Designing an antibody Fv against an ArsR family transcriptional regulator

Target sequence: MAKALDPHCRAFQSAIDLLARPWTGLILGLLQGGPLRFSELEERAQGVGAKTLSARLKELEARDVVARHVEAGPPVRVRYALTPRGQAFEGVAAAIERWGRVLVAEEAGPRAKTR

Starting antibody: VH: QVQLVQSGAEVKKPGSSVKVSCKASGYFFLLNDIHWVRQAPGQGLEWIGYIFPLNGKTEYNQKFKDKATITADESTNTAYMELSSLRSEDTAVYYCARGHKPAGYWGQGTLVTVSS VL: DIQMTQSPSTLSASVGDRVTITCSASSSLDDVHWYQQKPGKAPKLLIYTTSTLHSGVPARFSGSGSGTEFTLTISSLQPDDFATYYCHQSDSTPETFGQGTKVEVK

The site on this ArsR family regulator centers on a helix bearing Leu26, Gly29, Leu30, Gln32 and Gly33, the following loop, and the stretch from Glu40 to Gln46. A later helix contributes Glu90, Ala93, Glu97 and Arg101, and strands supply Glu71, Arg77 and Arg79.

Antibody residues are marked HC (heavy chain) or LC (light chain) and numbered sequentially along each chain; unmarked residues belong to the target. At the start, the heavy-chain loops CDR-H1, CDR-H2 and CDR-H3 make most of the contacts, while the light chain reaches Pro35, Arg37 and the strands. None of these antibodies has been made or tested, so all structures and binding outcomes are predictions. Each design modifies the current lead, initially the starting antibody.

1. Replacing HC Gly26 with Pro and HC Gly99 with Leu places predicted binding far below the current lead. The glycines, in CDR-H1 and CDR-H3, only graze Ala94 and Gly33 respectively, and the variant cannot be placed reliably on the target. One or both loops may need glycine's small size or backbone freedom.

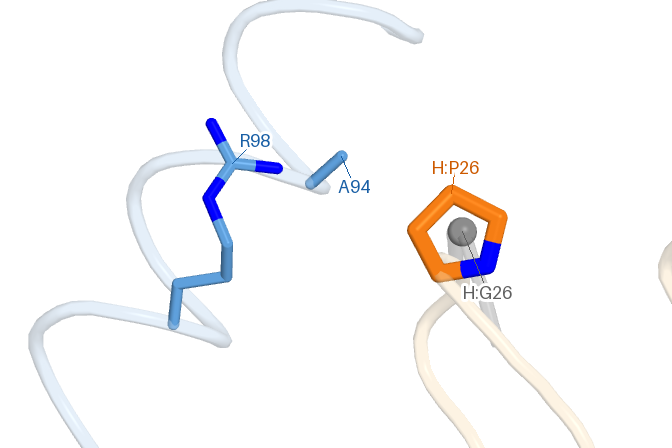
HC Gly26 to Pro near target Ala94 and Arg98, with the old side chain gray, the new one orange and target residues blue. Each close-up shows one of several predicted models, with close polar atoms joined by dashes; only those that persist from model to model count as bonds in the text.

2. At first look, HC Tyr27 to Arg with HC His100 to Arg seems to hurt predicted binding. HC Arg27 forms salt bridges with Glu90 and Glu97, where tyrosine made little contact. HC His100, however, hydrogen-bonds to Arg44 and the backbones of Leu30 and Gly33. Arginine keeps only the Leu30 bond and brings positive charge beside Arg44, which may outweigh the new bridges.

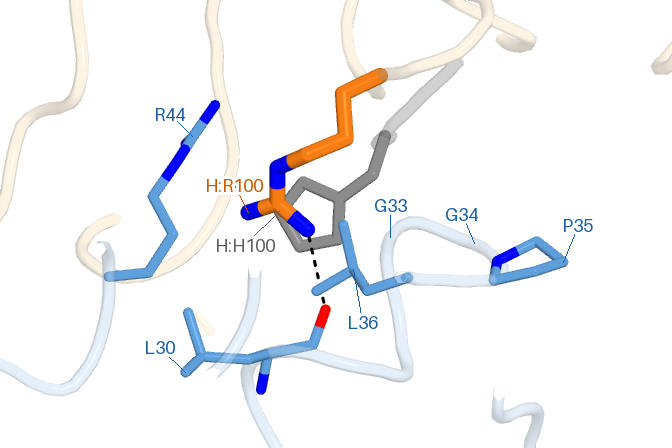
HC His100 to Arg among target Leu30, Gly33, Leu36 and Arg44.

3. Following LC Asp31 to Thr and LC Thr49 to Ala, the target is expected to be bound about as well as by the current lead, which stays. Removing the aspartate gives up a salt bridge with Arg79 but relieves a like-charge approach to Glu71, so the effects may cancel. LC Ala49 loses only a glancing contact with Arg79.

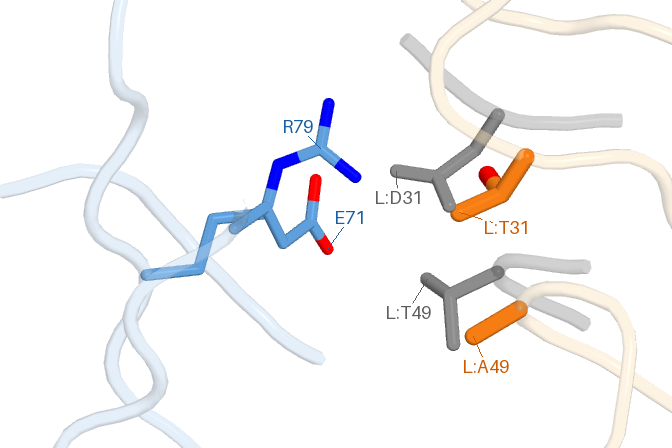
LC Asp31 to Thr and LC Thr49 to Ala, with target Glu71 and Arg79.

4. When HC Tyr27 to His and HC Phe52 to Ser are introduced, the modelled complex is weaker. HC His27 settles against Gln32, but serine cannot reproduce the packing of the CDR-H2 phenyl ring on Leu30 and Arg44. The salt bridge from HC Lys57 to Glu43 also disappears. Loss of the ring is a plausible cause, though it is not isolated.

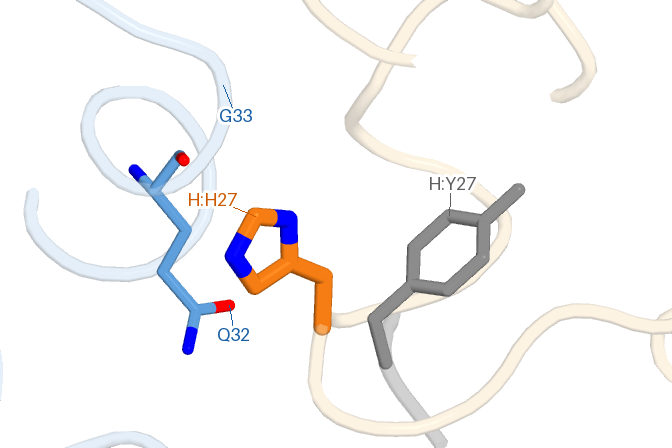
HC Tyr27 to His beside target Gln32 and Gly33.

5. Between the current lead and the design with HC Asp33 to Glu and HC Phe52 to Ile, the better predicted binder is the lead. The longer acid preserves the salt bridge with Arg44, whereas isoleucine loses the packing on Leu30 and Arg44. Hydrophobicity alone seems insufficient here, perhaps because a flat ring reaches farther and lies well against arginine.

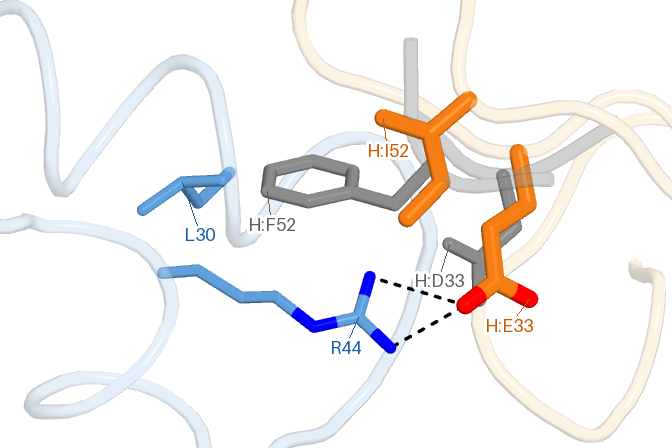
HC Phe52 to Ile and HC Asp33 to Glu, with target Leu30 and Arg44.

6. Calculations indicate that HC Phe28 to Leu with LC Asp91 to Leu is roughly neutral toward complex formation, and neither is kept. The CDR-H1 phenylalanine rests on Gly29, Phe89, Ala93 and Ile96, while leucine rests on Ala93 and Glu97, suggesting that this ring is dispensable. LC position 91 makes no lasting contact in either form.

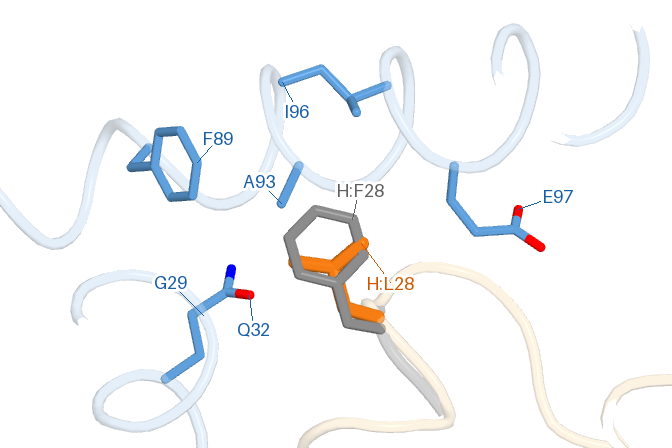
HC Phe28 to Leu near target Gly29, Phe89, Ala93, Ile96 and Glu97.

7. Evaluating HC Phe28 to Arg with HC Lys57 to Arg puts predicted binding below the current lead. HC Arg57 retains the salt bridge to Glu43 and adds packing there. HC Arg28 merely brushes Gly25, Gly29 and Glu97, so the cost may come from surrendering the ring's packing without a useful contact in return.

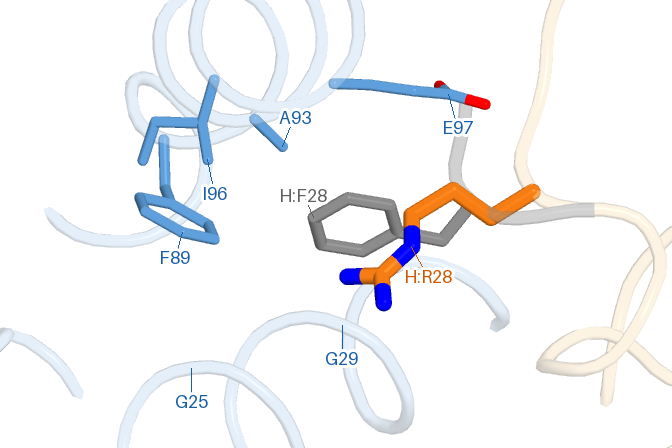
HC Phe28 to Arg near target Gly25, Gly29, Ala93 and Glu97.

8. HC Phe28 to Leu with HC His100 to Asn seems binding-neutral in the model, so the lead stands. Leucine again lies against Ala93 and Glu97. Asparagine loses histidine's packing on Arg44 but keeps its hydrogen bonds to Leu30, Gly33 and Arg44. An amide can mimic histidine's donor and acceptor, which probably explains the tolerance.

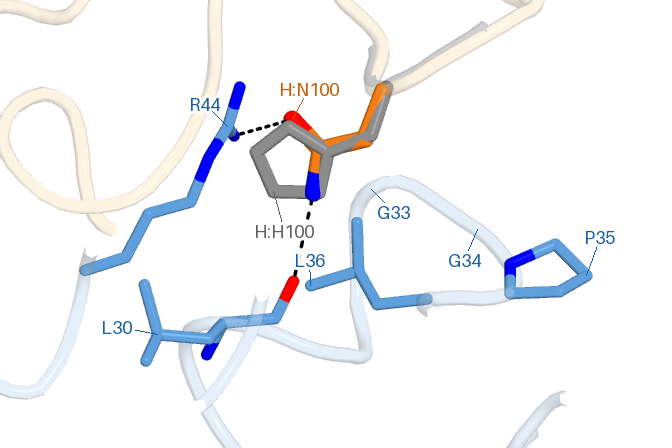
HC His100 to Asn among target Leu30, Gly33, Leu36 and Arg44.

9. After HC Gly26 to Asp and HC Leu31 to Ile, the target is expected to be bound less well than by the current lead. HC Asp26 finds no stable partner, while isoleucine covers Leu26, Gly29 and Leu30 as leucine did. Elsewhere, hydrogen bonds from HC Asn32 to Gly33 and HC Asn77 to Glu97 vanish, as does HC His100 packing on Arg44. Either replacement might shift the loop.

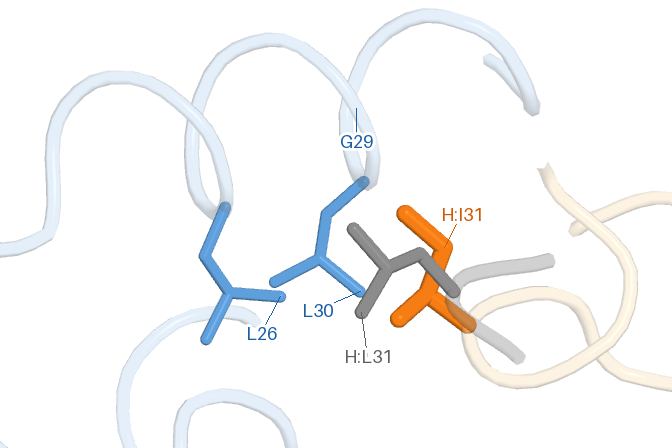
HC Leu31 to Ile against target Leu26, Gly29 and Leu30.

10. With HC Phe28 to Trp and HC Arg98 to Gln introduced, the computed complex is about as tight as before, and neither is retained. Tryptophan trades the old packing for contact with Glu97 and a backbone hydrogen bond to Gln32. HC Gln98 loses arginine's bond to the Gln32 backbone, so gains and losses may balance.

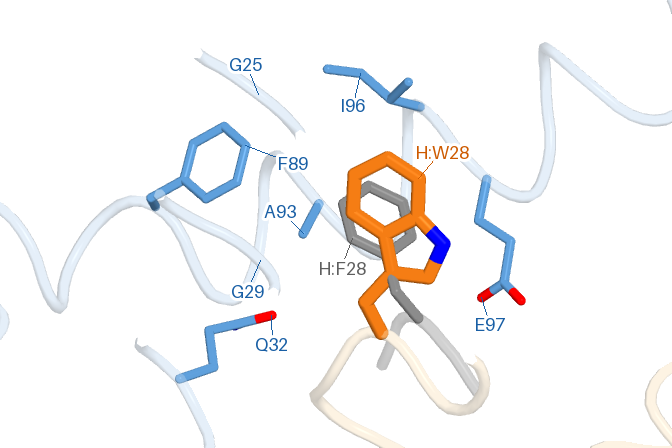
HC Phe28 to Trp near target Gln32, Phe89, Ala93 and Glu97.

11. Of the current lead and the design with HC Phe28 to Ser and HC Leu54 to Arg, the better predicted binder is the new design. The ring's packing gives way to hydrogen bonds with Glu97, from serine and the backbones of HC Phe29 and HC Leu30. HC Leu54 hardly reached Arg44, whereas the longer arginine lies against Leu26 and bonds to the Ala45 backbone. Either replacement could be responsible, and both carry forward.

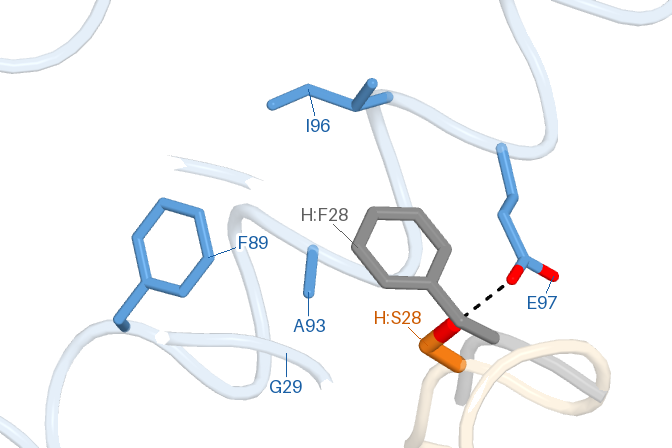
HC Phe28 to Ser near target Gly29, Phe89, Ala93 and Glu97.

12. By calculation, HC Gly99 to Thr with HC His100 to Tyr disfavors complex formation relative to the new lead. Neither new residue holds a contact, so histidine's whole network is lost, along with the HC Lys101 salt bridge to Glu40 and LC Tyr48 packing on Pro35. The added bulk may keep CDR-H3 from seating as before.

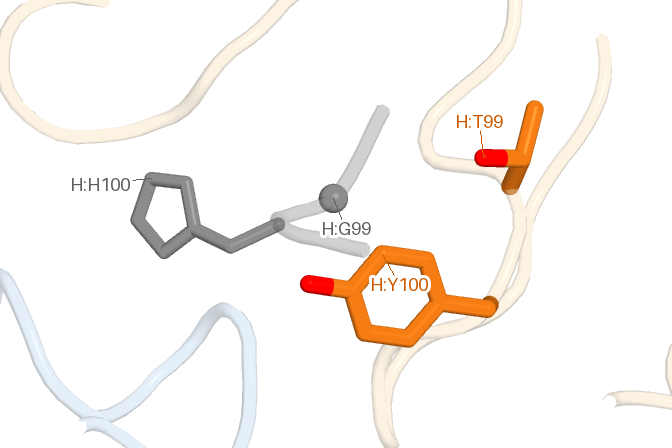
HC His100 to Tyr and HC Gly99 to Thr, with the old binder overlaid on the new pose and no target residue near enough to draw.

13. HC Asn55 to Asp with HC His100 to Trp ranks below the current lead in predicted binding. HC Asp55 turns a faint contact with Gln46 into a hydrogen bond. Tryptophan leans on Leu36, Glu40 and Arg44 but makes none of histidine's hydrogen bonds. Taken with the arginine, asparagine and tyrosine designs, this suggests that HC position 100 needs a compact polar group.

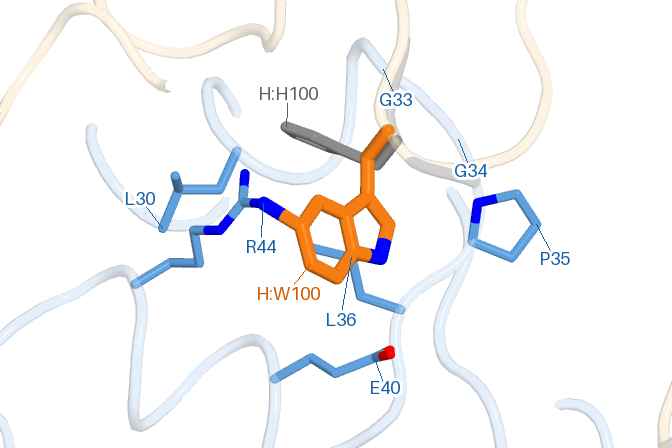
HC His100 to Trp among target Leu30, Gly33, Leu36, Glu40 and Arg44.

14. On a quick reading, HC Leu31 to Thr with HC Arg98 to His seems to weaken predicted binding. Threonine adds a hydrogen bond to the Gly29 backbone but no longer covers Leu26. HC His98 loses both the bond to the Gln32 backbone and the Glu90 salt bridge that arginine makes in this lead. Shorter reach at either position may be the cause.

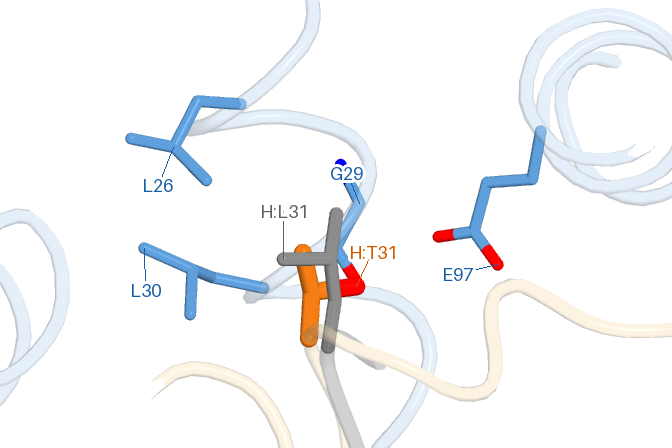
HC Leu31 to Thr beside target Leu26, Gly29 and Leu30.

15. Following HC Asn32 to Ile and HC Asn55 to Gln, the target is expected to be bound better than by the current lead. Isoleucine exchanges a hydrogen bond to Gly33 for packing against Gln32 and Gly33. Glutamine, one methylene longer than the asparagine that skimmed Gln46, bonds to that residue and the backbones of Glu43 and Arg44. These gains apparently outweigh losing the Glu97 bonds formed in design 11. Both replacements join the lead.

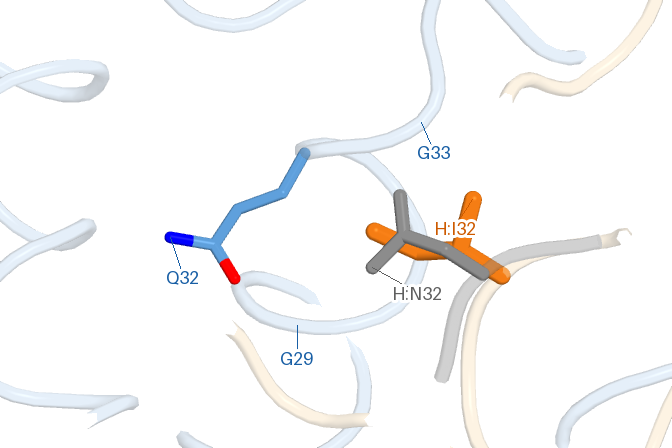
HC Asn32 to Ile beside target Gly29, Gln32 and Gly33.

16. When HC Ile32 to His and HC Gln55 to Asn are introduced, the modelled complex is far weaker. Histidine packs against Gln32 but not Gly33, and the return to asparagine removes glutamine's hydrogen bonds. HC Arg98 also loses its bond to Gln32, and LC Tyr48 leaves Pro35. The large drop may reflect several parts of the interface loosening together.

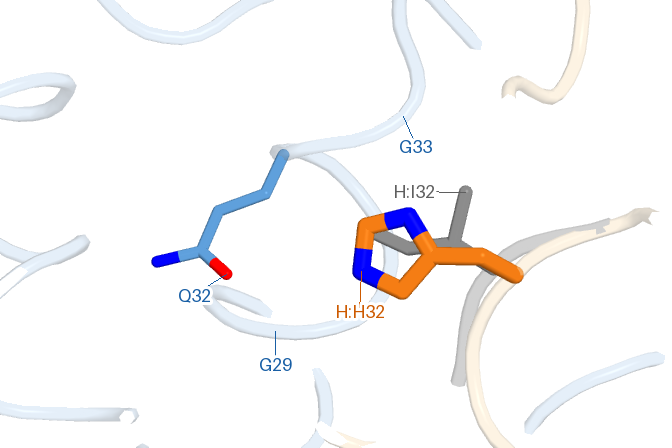
HC Ile32 to His beside target Gly29, Gln32 and Gly33.

17. Comparing the current lead with the design carrying HC Leu31 to Phe and HC Ile32 to Ser, the better predicted binder is the lead. Phenylalanine contacts Leu26, Gly29 and Leu30 just as leucine does, while serine scarcely reaches Gln32 and Gly33. Lost isoleucine packing is the simplest inference, although a poorer fit of the ring remains possible.

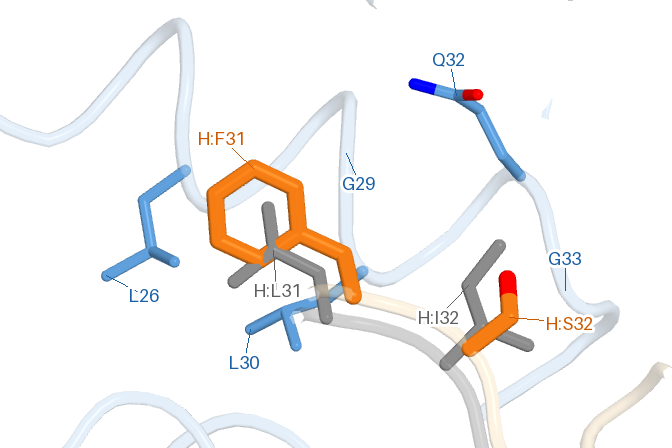
HC Leu31 to Phe and HC Ile32 to Ser, with target Leu26, Gly29, Leu30, Gln32 and Gly33.

18. Calculations indicate that HC Phe52 to Tyr with HC Pro102 to Ala favors complex formation, and both are kept. Tyrosine preserves the ring's packing on Leu30 and Arg44 and adds a hydrogen bond to the Arg44 backbone, which HC Gln55 relinquishes. Alanine grazes Gly33, where proline had no lasting contact, and HC Tyr105 gains a bond to Glu90, although bonds to Arg101 are lost. The added hydroxyl, a freer CDR-H3 or both may account for the gain.

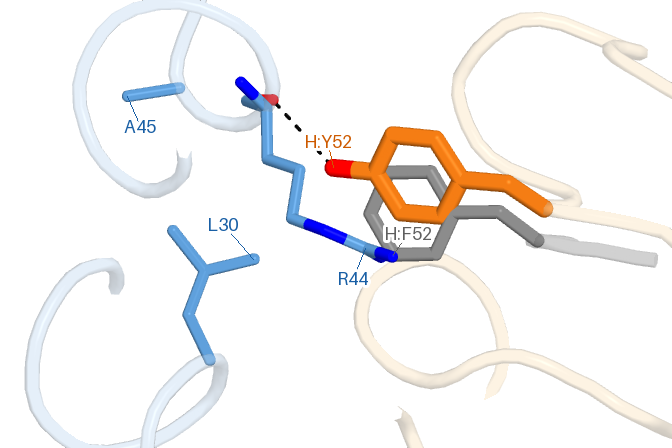
HC Phe52 to Tyr against target Leu30, Arg44 and Ala45.

Design 18 is the best overall and is predicted to bind far better than the starting antibody. It carries HC Phe28 to Ser, HC Asn32 to Ile, HC Phe52 to Tyr, HC Leu54 to Arg, HC Asn55 to Gln and HC Pro102 to Ala.

Final antibody: VH: QVQLVQSGAEVKKPGSSVKVSCKASGYSFLLIDIHWVRQAPGQGLEWIGYIYPRQGKTEYNQKFKDKATITADESTNTAYMELSSLRSEDTAVYYCARGHKAAGYWGQGTLVTVSS VL: DIQMTQSPSTLSASVGDRVTITCSASSSLDDVHWYQQKPGKAPKLLIYTTSTLHSGVPARFSGSGSGTEFTLTISSLQPDDFATYYCHQSDSTPETFGQGTKVEVK

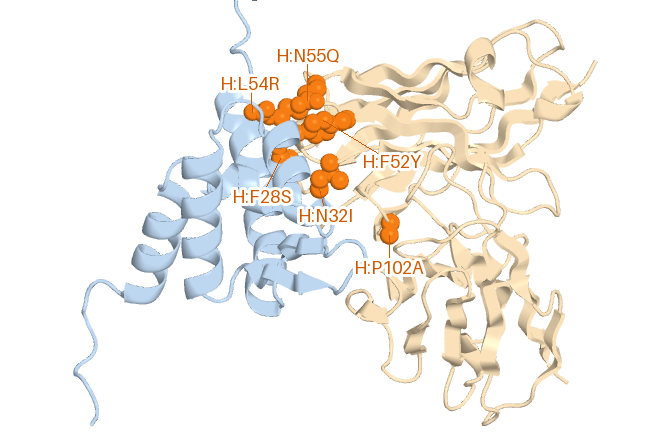
The final complex, with the target pale blue, the binder pale orange and side chains that differ from the start as orange spheres.

The predictions favor a binder that covers the helix from Leu26 to Gly33 with aliphatic side chains, here HC Leu31 and HC Ile32, and surrounds Arg44. That arginine is best met by an acid at HC position 33, an aromatic ring at HC position 52, and a compact donor and acceptor at HC position 100, where histidine serves and asparagine appears tolerated. Long polar side chains reach exposed target backbone, as HC Arg54, HC Gln55 and HC Arg98 do. Salt bridges from HC Lys57 to Glu43 and from LC Asp30 to Arg37 and Arg77 complete the edges. HC position 28 accepts several sizes and need not be aromatic.

The predictions disfavor designs with arginine or a larger aromatic at HC position 100, no ring at HC position 52, arginine at HC position 28, or serine or histidine at HC position 32. Designs replacing HC Gly26, HC Leu31 or HC Gly99 also fare worse. Because the replacements come in pairs, each single-position preference remains an inference.